A surface built from long, exposed helices is an awkward thing to grip. Its nonpolar side chains lie among charged and polar ones that are already well served by water, so a binder has to repay the cost of every group it covers. That was the problem posed by prefoldin subunit alpha from Methanopyri.

The target sequence: MAEKKNEQEIQQELQRLIAEINRLQGQMEAINAQIDLIESSISELNRVEETLKGVKELEGDEEVLVPVGAQSFVRACVTDTERVIVGIGAGVAVERTIDEALESIDDQRQELEKARAEAQQKLQELAQELQEKQRKAQELAQQLEGAQRIAQQSGGG

The starting design, a 66-residue minibinder: SGEPERLAREIARQMLASGLAESEDWESLLRLFIRIVLLVGGTPPEERDRLVEEIFEEAVREMAEQ

Folding the sequences together gives this model.
Amino acid sequence: MAEKKNEQEIQQELQRLIAEINRLQGQMEAINAQIDLIESSISELNRVEETLKGVKELEGDEEVLVPVGAQSFVRACVTDTERVIVGIGAGVAVERTIDEALESIDDQRQELEKARAEAQQKLQELAQELQEKQRKAQELAQQLEGAQRIAQQSGGG
Amino acid sequence: SGEPERLAREIARQMLASGLAESEDWESLLRLFIRIVLLVGGTPPEERDRLVEEIFEEAVREMAEQ
Repeated sequence: MAEKKNEQEIQQELQRLIAEINRLQGQMEAINAQIDLIESSISELNRVEETLKGVKELEGDEEVLVPVGAQSFVRACVTDTERVIVGIGAGVAVERTIDEALESIDDQRQELEKARAEAQQKLQELAQELQEKQRKAQELAQQLEGAQRIAQQSGGG
Repeated sequence: SGEPERLAREIARQMLASGLAESEDWESLLRLFIRIVLLVGGTPPEERDRLVEEIFEEAVREMAEQ
């Protein structure tokens, strides 16, 4: 009786580990979804930056093609190549120079990159915890299988 | 009170209802998720830290009340 670890106790501990593994996997999926949102937002900021730099270099009478969907375009001229209208939340928009808008975009990208790095670090921490719990669960499963094999040898079938 | 704030509140409620609070370090994870939603939604920097704490505390209070 010194232990032969009770098969029921091993099964209960294994069930608790499996529940923890499932919970960790769900958290990692949620963090990955947040990283995807950040990367989409950074991608959008990069495209806006590229567009604003392009607008800054237009000479005012140059035509641009404005997409309207279904691979169709209209011709337009940008009437103000020095200022843009920027939404600042709550349905409010303000006028900014292109340089001010580019600086704001750069600041927001830096904050998103910091949040991505923090999310990636937490993802790595959870992955390490998951790997350790998976290893422990495999050990308990091997212990349980060994005990069951011994019991069946005595029964012989 | 914009759309990012409403989304952050909803996400915080959903995460707590799904059992986030049973995990280690859940408070920092919840705050991180709230901050990311506000960042992506364009919440001004000067309001962001305050809103993270406000939304965090509101969601925890609501969970405690069921």

All structures and binding effects here were computed, and none was measured. A script made each variant by editing the best design so far, the incumbent.

For R13E/L20F, the predicted binding verdict was favorable, and the variant became the incumbent. The starting design could not be placed reliably on the target, but now the binder's loop residue Phe20 rested against target Gln27 and made a backbone hydrogen bond to it. Glu13, in the binder's first helix, had no lasting contact. Neither edit could be credited alone.

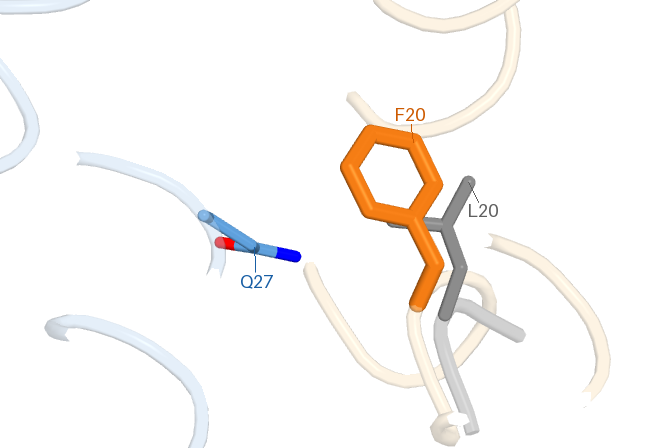
L20F beside target Gln27, with the old side chain gray, the new one orange and the target residue blue. The close-ups each come from a single predicted structure, whose polar contacts are dashed; only those that persist from model to model count as bonds in the text.

L29F likely left the binder far looser than the incumbent. Leu29, in its second helix, had nestled against target Ile31 and Lys122, and with the bulkier phenylalanine no dependable binding arrangement emerged.

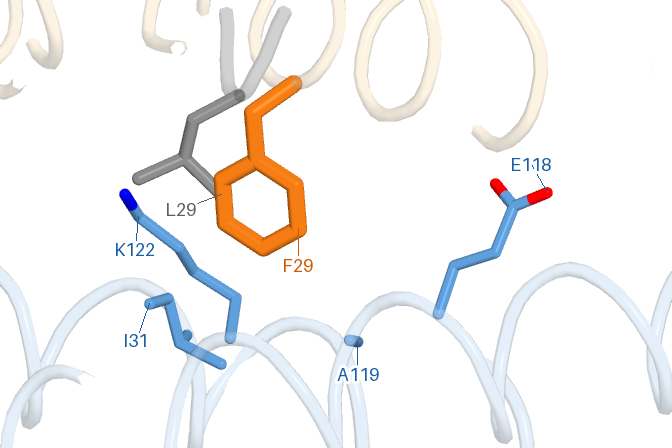
L29F with target Ile31, Glu118, Ala119 and Lys122.

The model suggested that R48V left affinity far higher than before, and the edit was kept. Arg48, in the binder's third helix, had formed a salt bridge with target Glu111, whereas valine made no steady contact. Binder Pro45 now settled against target Asp107 and Glu111, and binder Val40 against target Ile38, although binder Glu22 stopped packing against target Arg23. Removing the long arginine may have let nearby surfaces fit more closely.

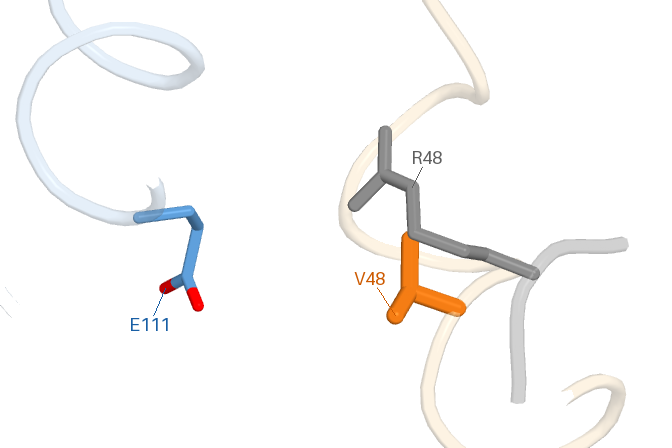
R48V with target Glu111.

In silico, P45K made little difference to affinity, and the incumbent stayed. Pro45, in the binder's third helix, had touched target Asp107, Gln108 and Glu111. Lysine added a salt bridge to Asp107 but gave up Gln108, perhaps an even trade.

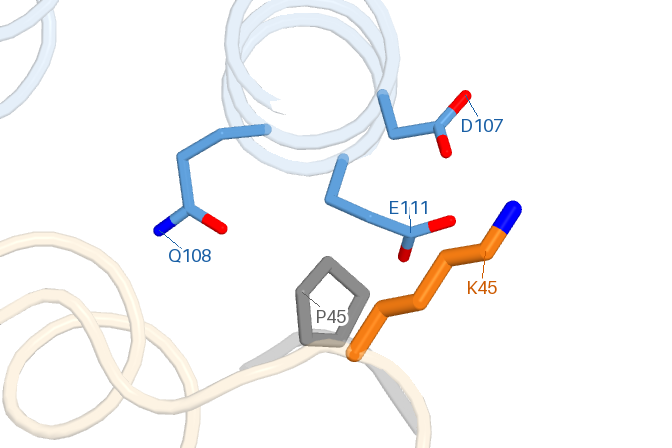
P45K with target Asp107, Gln108 and Glu111.

Much weaker binding was computed for G2P/L29F/F33M/P45V. Phe33, in the binder's second helix, had covered target Ala30, Ile31 and Gln34, and methionine lost Ile31. Binder Phe29 and Val45 kept their predecessors' partners, while Pro2 reached target Ala90. Losing the broad ring at position 33 was a plausible cause, but the four edits could not be separated.

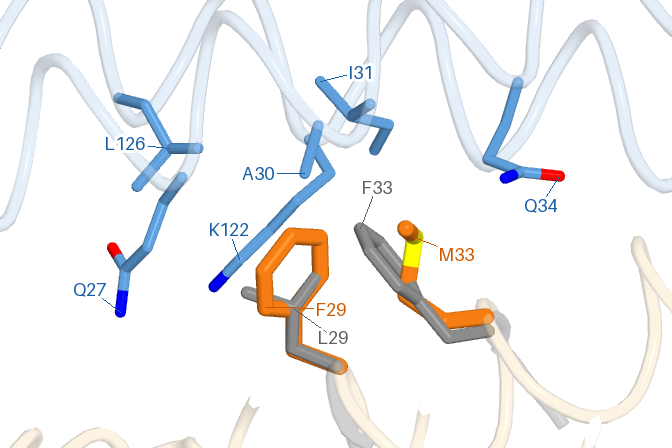
L29F/F33M with target Gln27, Ala30, Ile31, Gln34, Lys122 and Leu126.

The predicted verdict on D25Y/T43W was strongly unfavorable. The binder's loop residue Asp25 had paired with target Lys122, despite the nearby negative charge of target Glu125. Tyrosine surrendered that salt bridge and only grazed target Leu126 and Glu129. In another binder loop, Trp43 lost threonine's light touch on target Gln108. Binder Leu39 also lost its backbone hydrogen bond to Gln108, and Pro45 its contact with target Asp107, so either edit could have done harm.

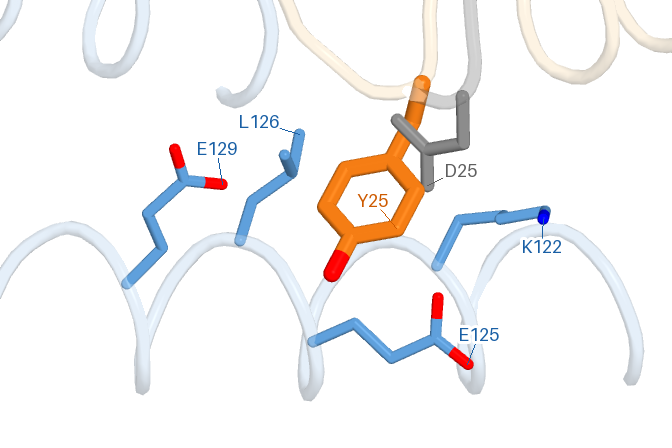
D25Y with target Lys122, Glu125, Leu126 and Glu129.

With L29E/F33M, the binder was likely looser than the incumbent. Its Glu29 formed a salt bridge with target Lys122 but let go of Gln27 and Ile31, while its Met33 retained only target Gln34. The new charge pair, even with an added contact from binder Leu32 to target Ala115, apparently could not repay the lost nonpolar packing.

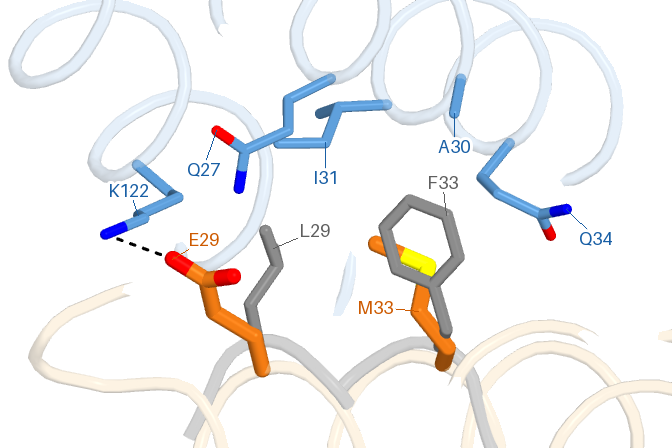
L29E/F33M with target Gln27, Ala30, Ile31, Gln34 and Lys122.

According to the model, I36L/P44L left affinity far lower, and the binder's placement became uncertain. Its second-helix Ile36 had fitted against target Gln34 and Ile38, and its loop residue Pro44 had brushed target Gln108. Leucine branches differently from isoleucine and lacks proline's backbone constraint, so either the fit or the loop shape may have suffered.

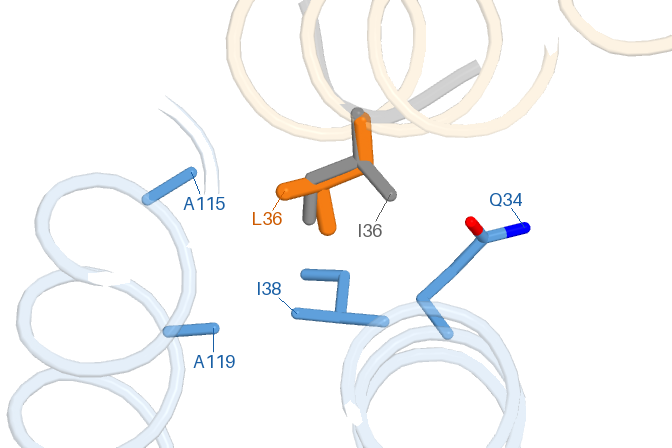
I36L with target Gln34, Ile38, Ala115 and Ala119.

In silico, L29F lowered affinity when retried alone on the incumbent carrying Val48. Phenylalanine met the same target residues as leucine, Gln27, Ile31 and Lys122, so the contacts did not explain the loss.

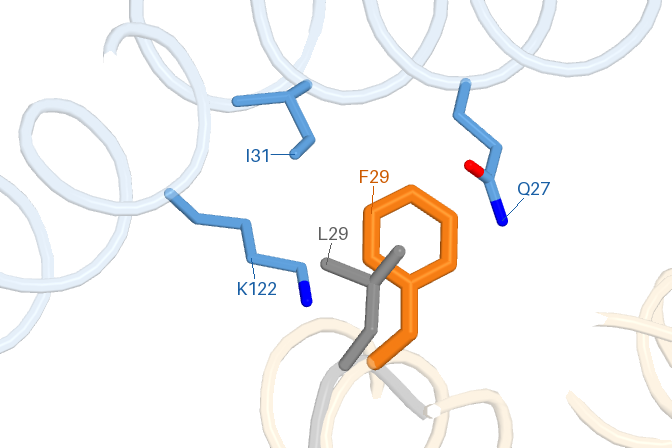
L29F with target Gln27, Ile31 and Lys122.

Tighter binding was computed for F20L, and this reversion was carried forward. The binder's Leu20 only skimmed target Gln27, where phenylalanine had packed against it. Why less contact helped was unclear, but the ring was evidently unnecessary in this background.

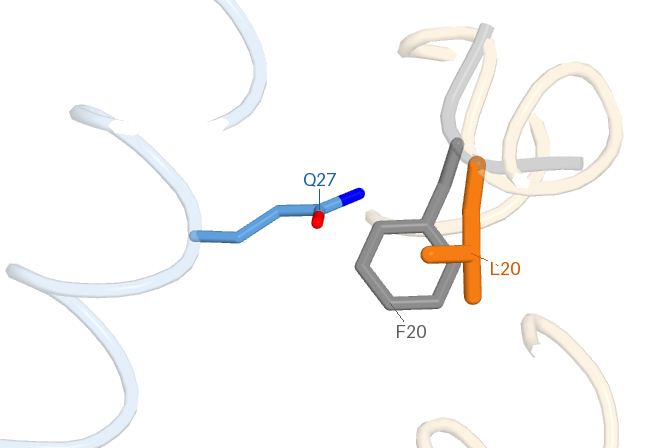
F20L with target Gln27.

For E22Q/F33L/R35Y/G42L, the modelled verdict was strongly unfavorable. Binder Gln22 replaced a salt bridge to target Arg23 with a hydrogen bond and packing, Leu33 lost target Ala30 and Ile31, and Pro45 lost target Glu111. Among the gains, binder Tyr35 hydrogen-bonded to target Glu111 and leaned on Ala115, while binder Leu42 grazed target Ile88. Thinner coverage from position 33 was again a suspect, though not an isolated one.

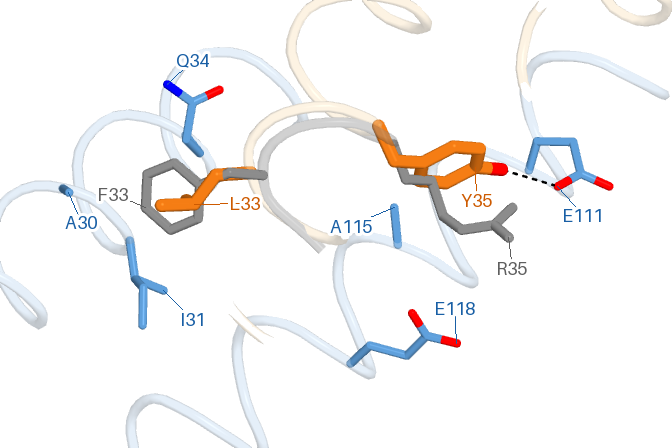
F33L/R35Y with target Ala30, Ile31, Gln34, Glu111, Ala115 and Glu118.

M15L/L29F/P45V/E58I likely made the binder tighter, and all four edits entered the incumbent. Binder Phe29 held target Ile31 and Lys122 but no longer Gln27, and Val45 kept proline's partners. Positions 15 and 58, in the first and third helices, had no steady target contact before or after.

Elsewhere, binder Gly19 gained a backbone hydrogen bond to target Gln27, and Leu20 packed against target Gln27 and Ile31. Binder Ser23 lost its hydrogen bond to Gln27, and Val40 its contact with target Ile38. A resettled loop may have accommodated a ring that had been unfavorable alone, but the gain belonged to the combination.

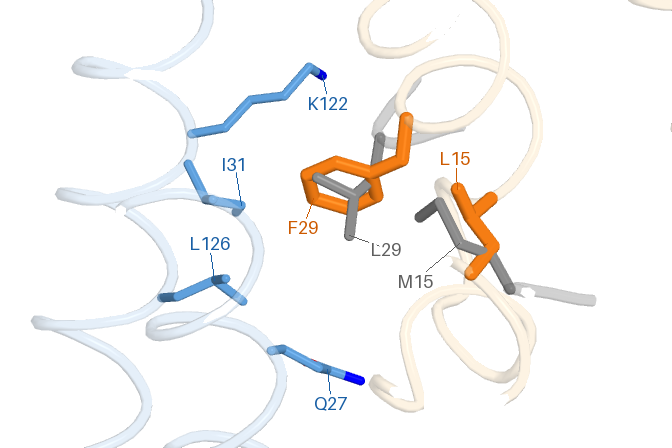
L29F/M15L with target Gln27, Ile31, Lys122 and Leu126.

The model suggested that S23P/F29I/F33H/I36K left affinity far lower, with no convincing bound arrangement. Besides putting proline in a loop, it replaced three second-helix residues that had covered target Ala30, Ile31, Gln34, Ile38 and Lys122. Polar histidine and charged lysine were probably poor partners for the nonpolar parts of that patch.

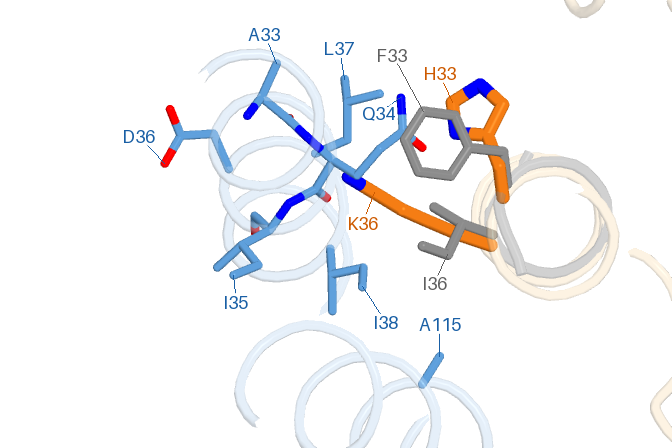
I36K/F33H laid onto the earlier design's pose, with target residues including Gln34, Leu37, Ile38 and Ala115.

In silico, P44A left affinity about where it was, and it was not adopted. The binder's Pro44 had rested on target Ile88, while alanine made no lasting contact, suggesting that this touch contributed little.

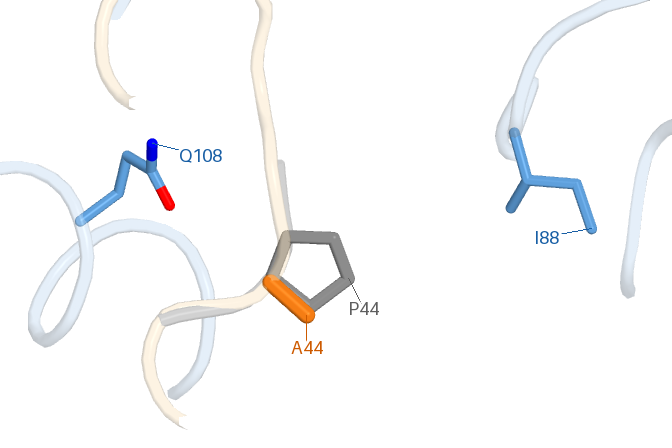
P44A with target Ile88 and Gln108.

Essentially unaltered binding was computed for R35K, so arginine stayed. From the binder's second helix, lysine formed a salt bridge with target Glu111, which arginine had hardly reached. The cost of drawing both charges away from water may have cancelled their attraction.

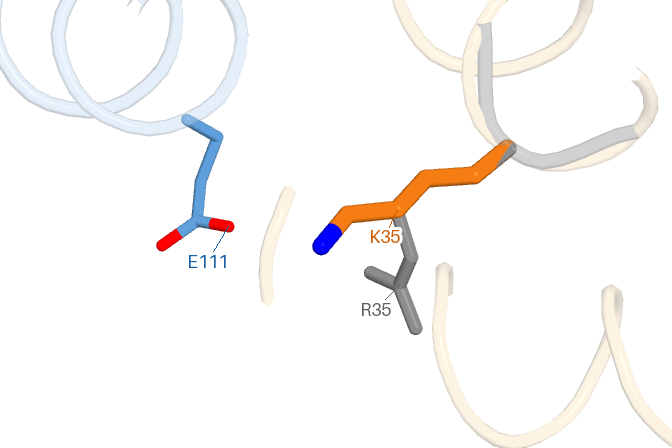
R35K with target Glu111.

The predicted verdict on E22Q was neutral, and the incumbent remained. The binder's loop exchanged a salt bridge with target Arg23 for a glancing contact, which suggested that this pair was dispensable.

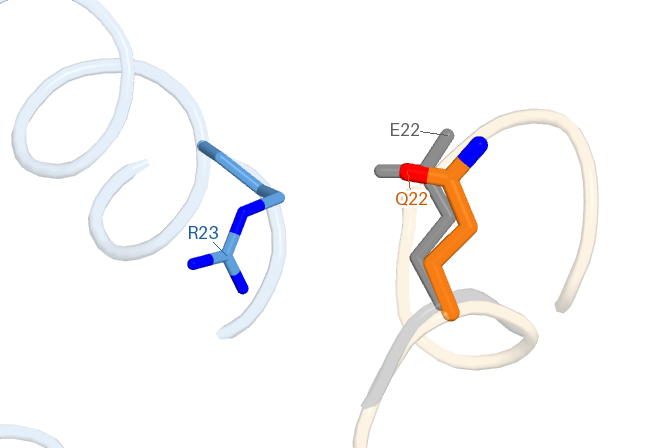
E22Q with target Arg23.

The best design overall carried R13E/M15L/L29F/P45V/R48V/E58I. It had a confidently modelled interface and was predicted to bind far better than the start.

Its sequence: SGEPERLAREIAEQLLASGLAESEDWESFLRLFIRIVLLVGGTPVEEVDRLVEEIFEIAVREMAEQ

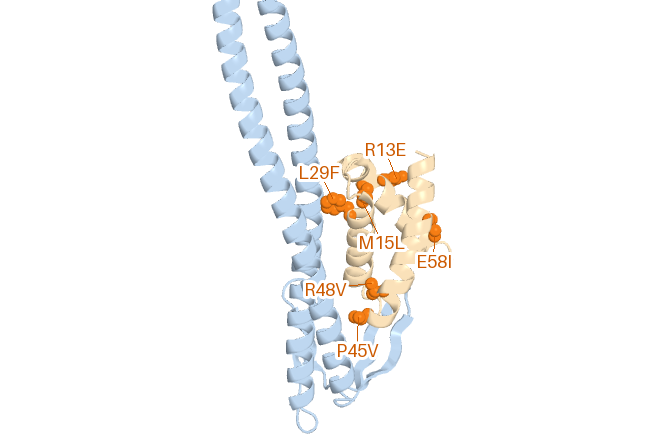
The final complex, with the target pale blue, the binder pale orange and side chains that differ from the start as orange spheres.

Against this target, the predictions favored a nonpolar face on the binder's second helix. Phe33 covered target Ala30, Ile31 and Gln34, and Ile36 met target Gln34 and Ile38. Every variant replacing either fared worse, though always alongside other edits. Position 29 suited a hydrophobic side chain against target Ile31 and Lys122, with leucine preferred in single comparisons and phenylalanine succeeding only in one combination. The unedited Leu32, Leu39 and Val40 extended the face toward target Ala115, Leu112 and Leu37, respectively.

Around that face, the predictions favored leucine at binder position 20, valine over arginine at 48, and tentatively aspartate at 25, paired with target Lys122. Position 45 accepted proline, lysine or, in combination, valine. The things to avoid were polar or charged replacements within the nonpolar face, and trading packing for salt bridges: none of the new charge pairs from binder positions 29, 35 and 45 came with better predicted binding.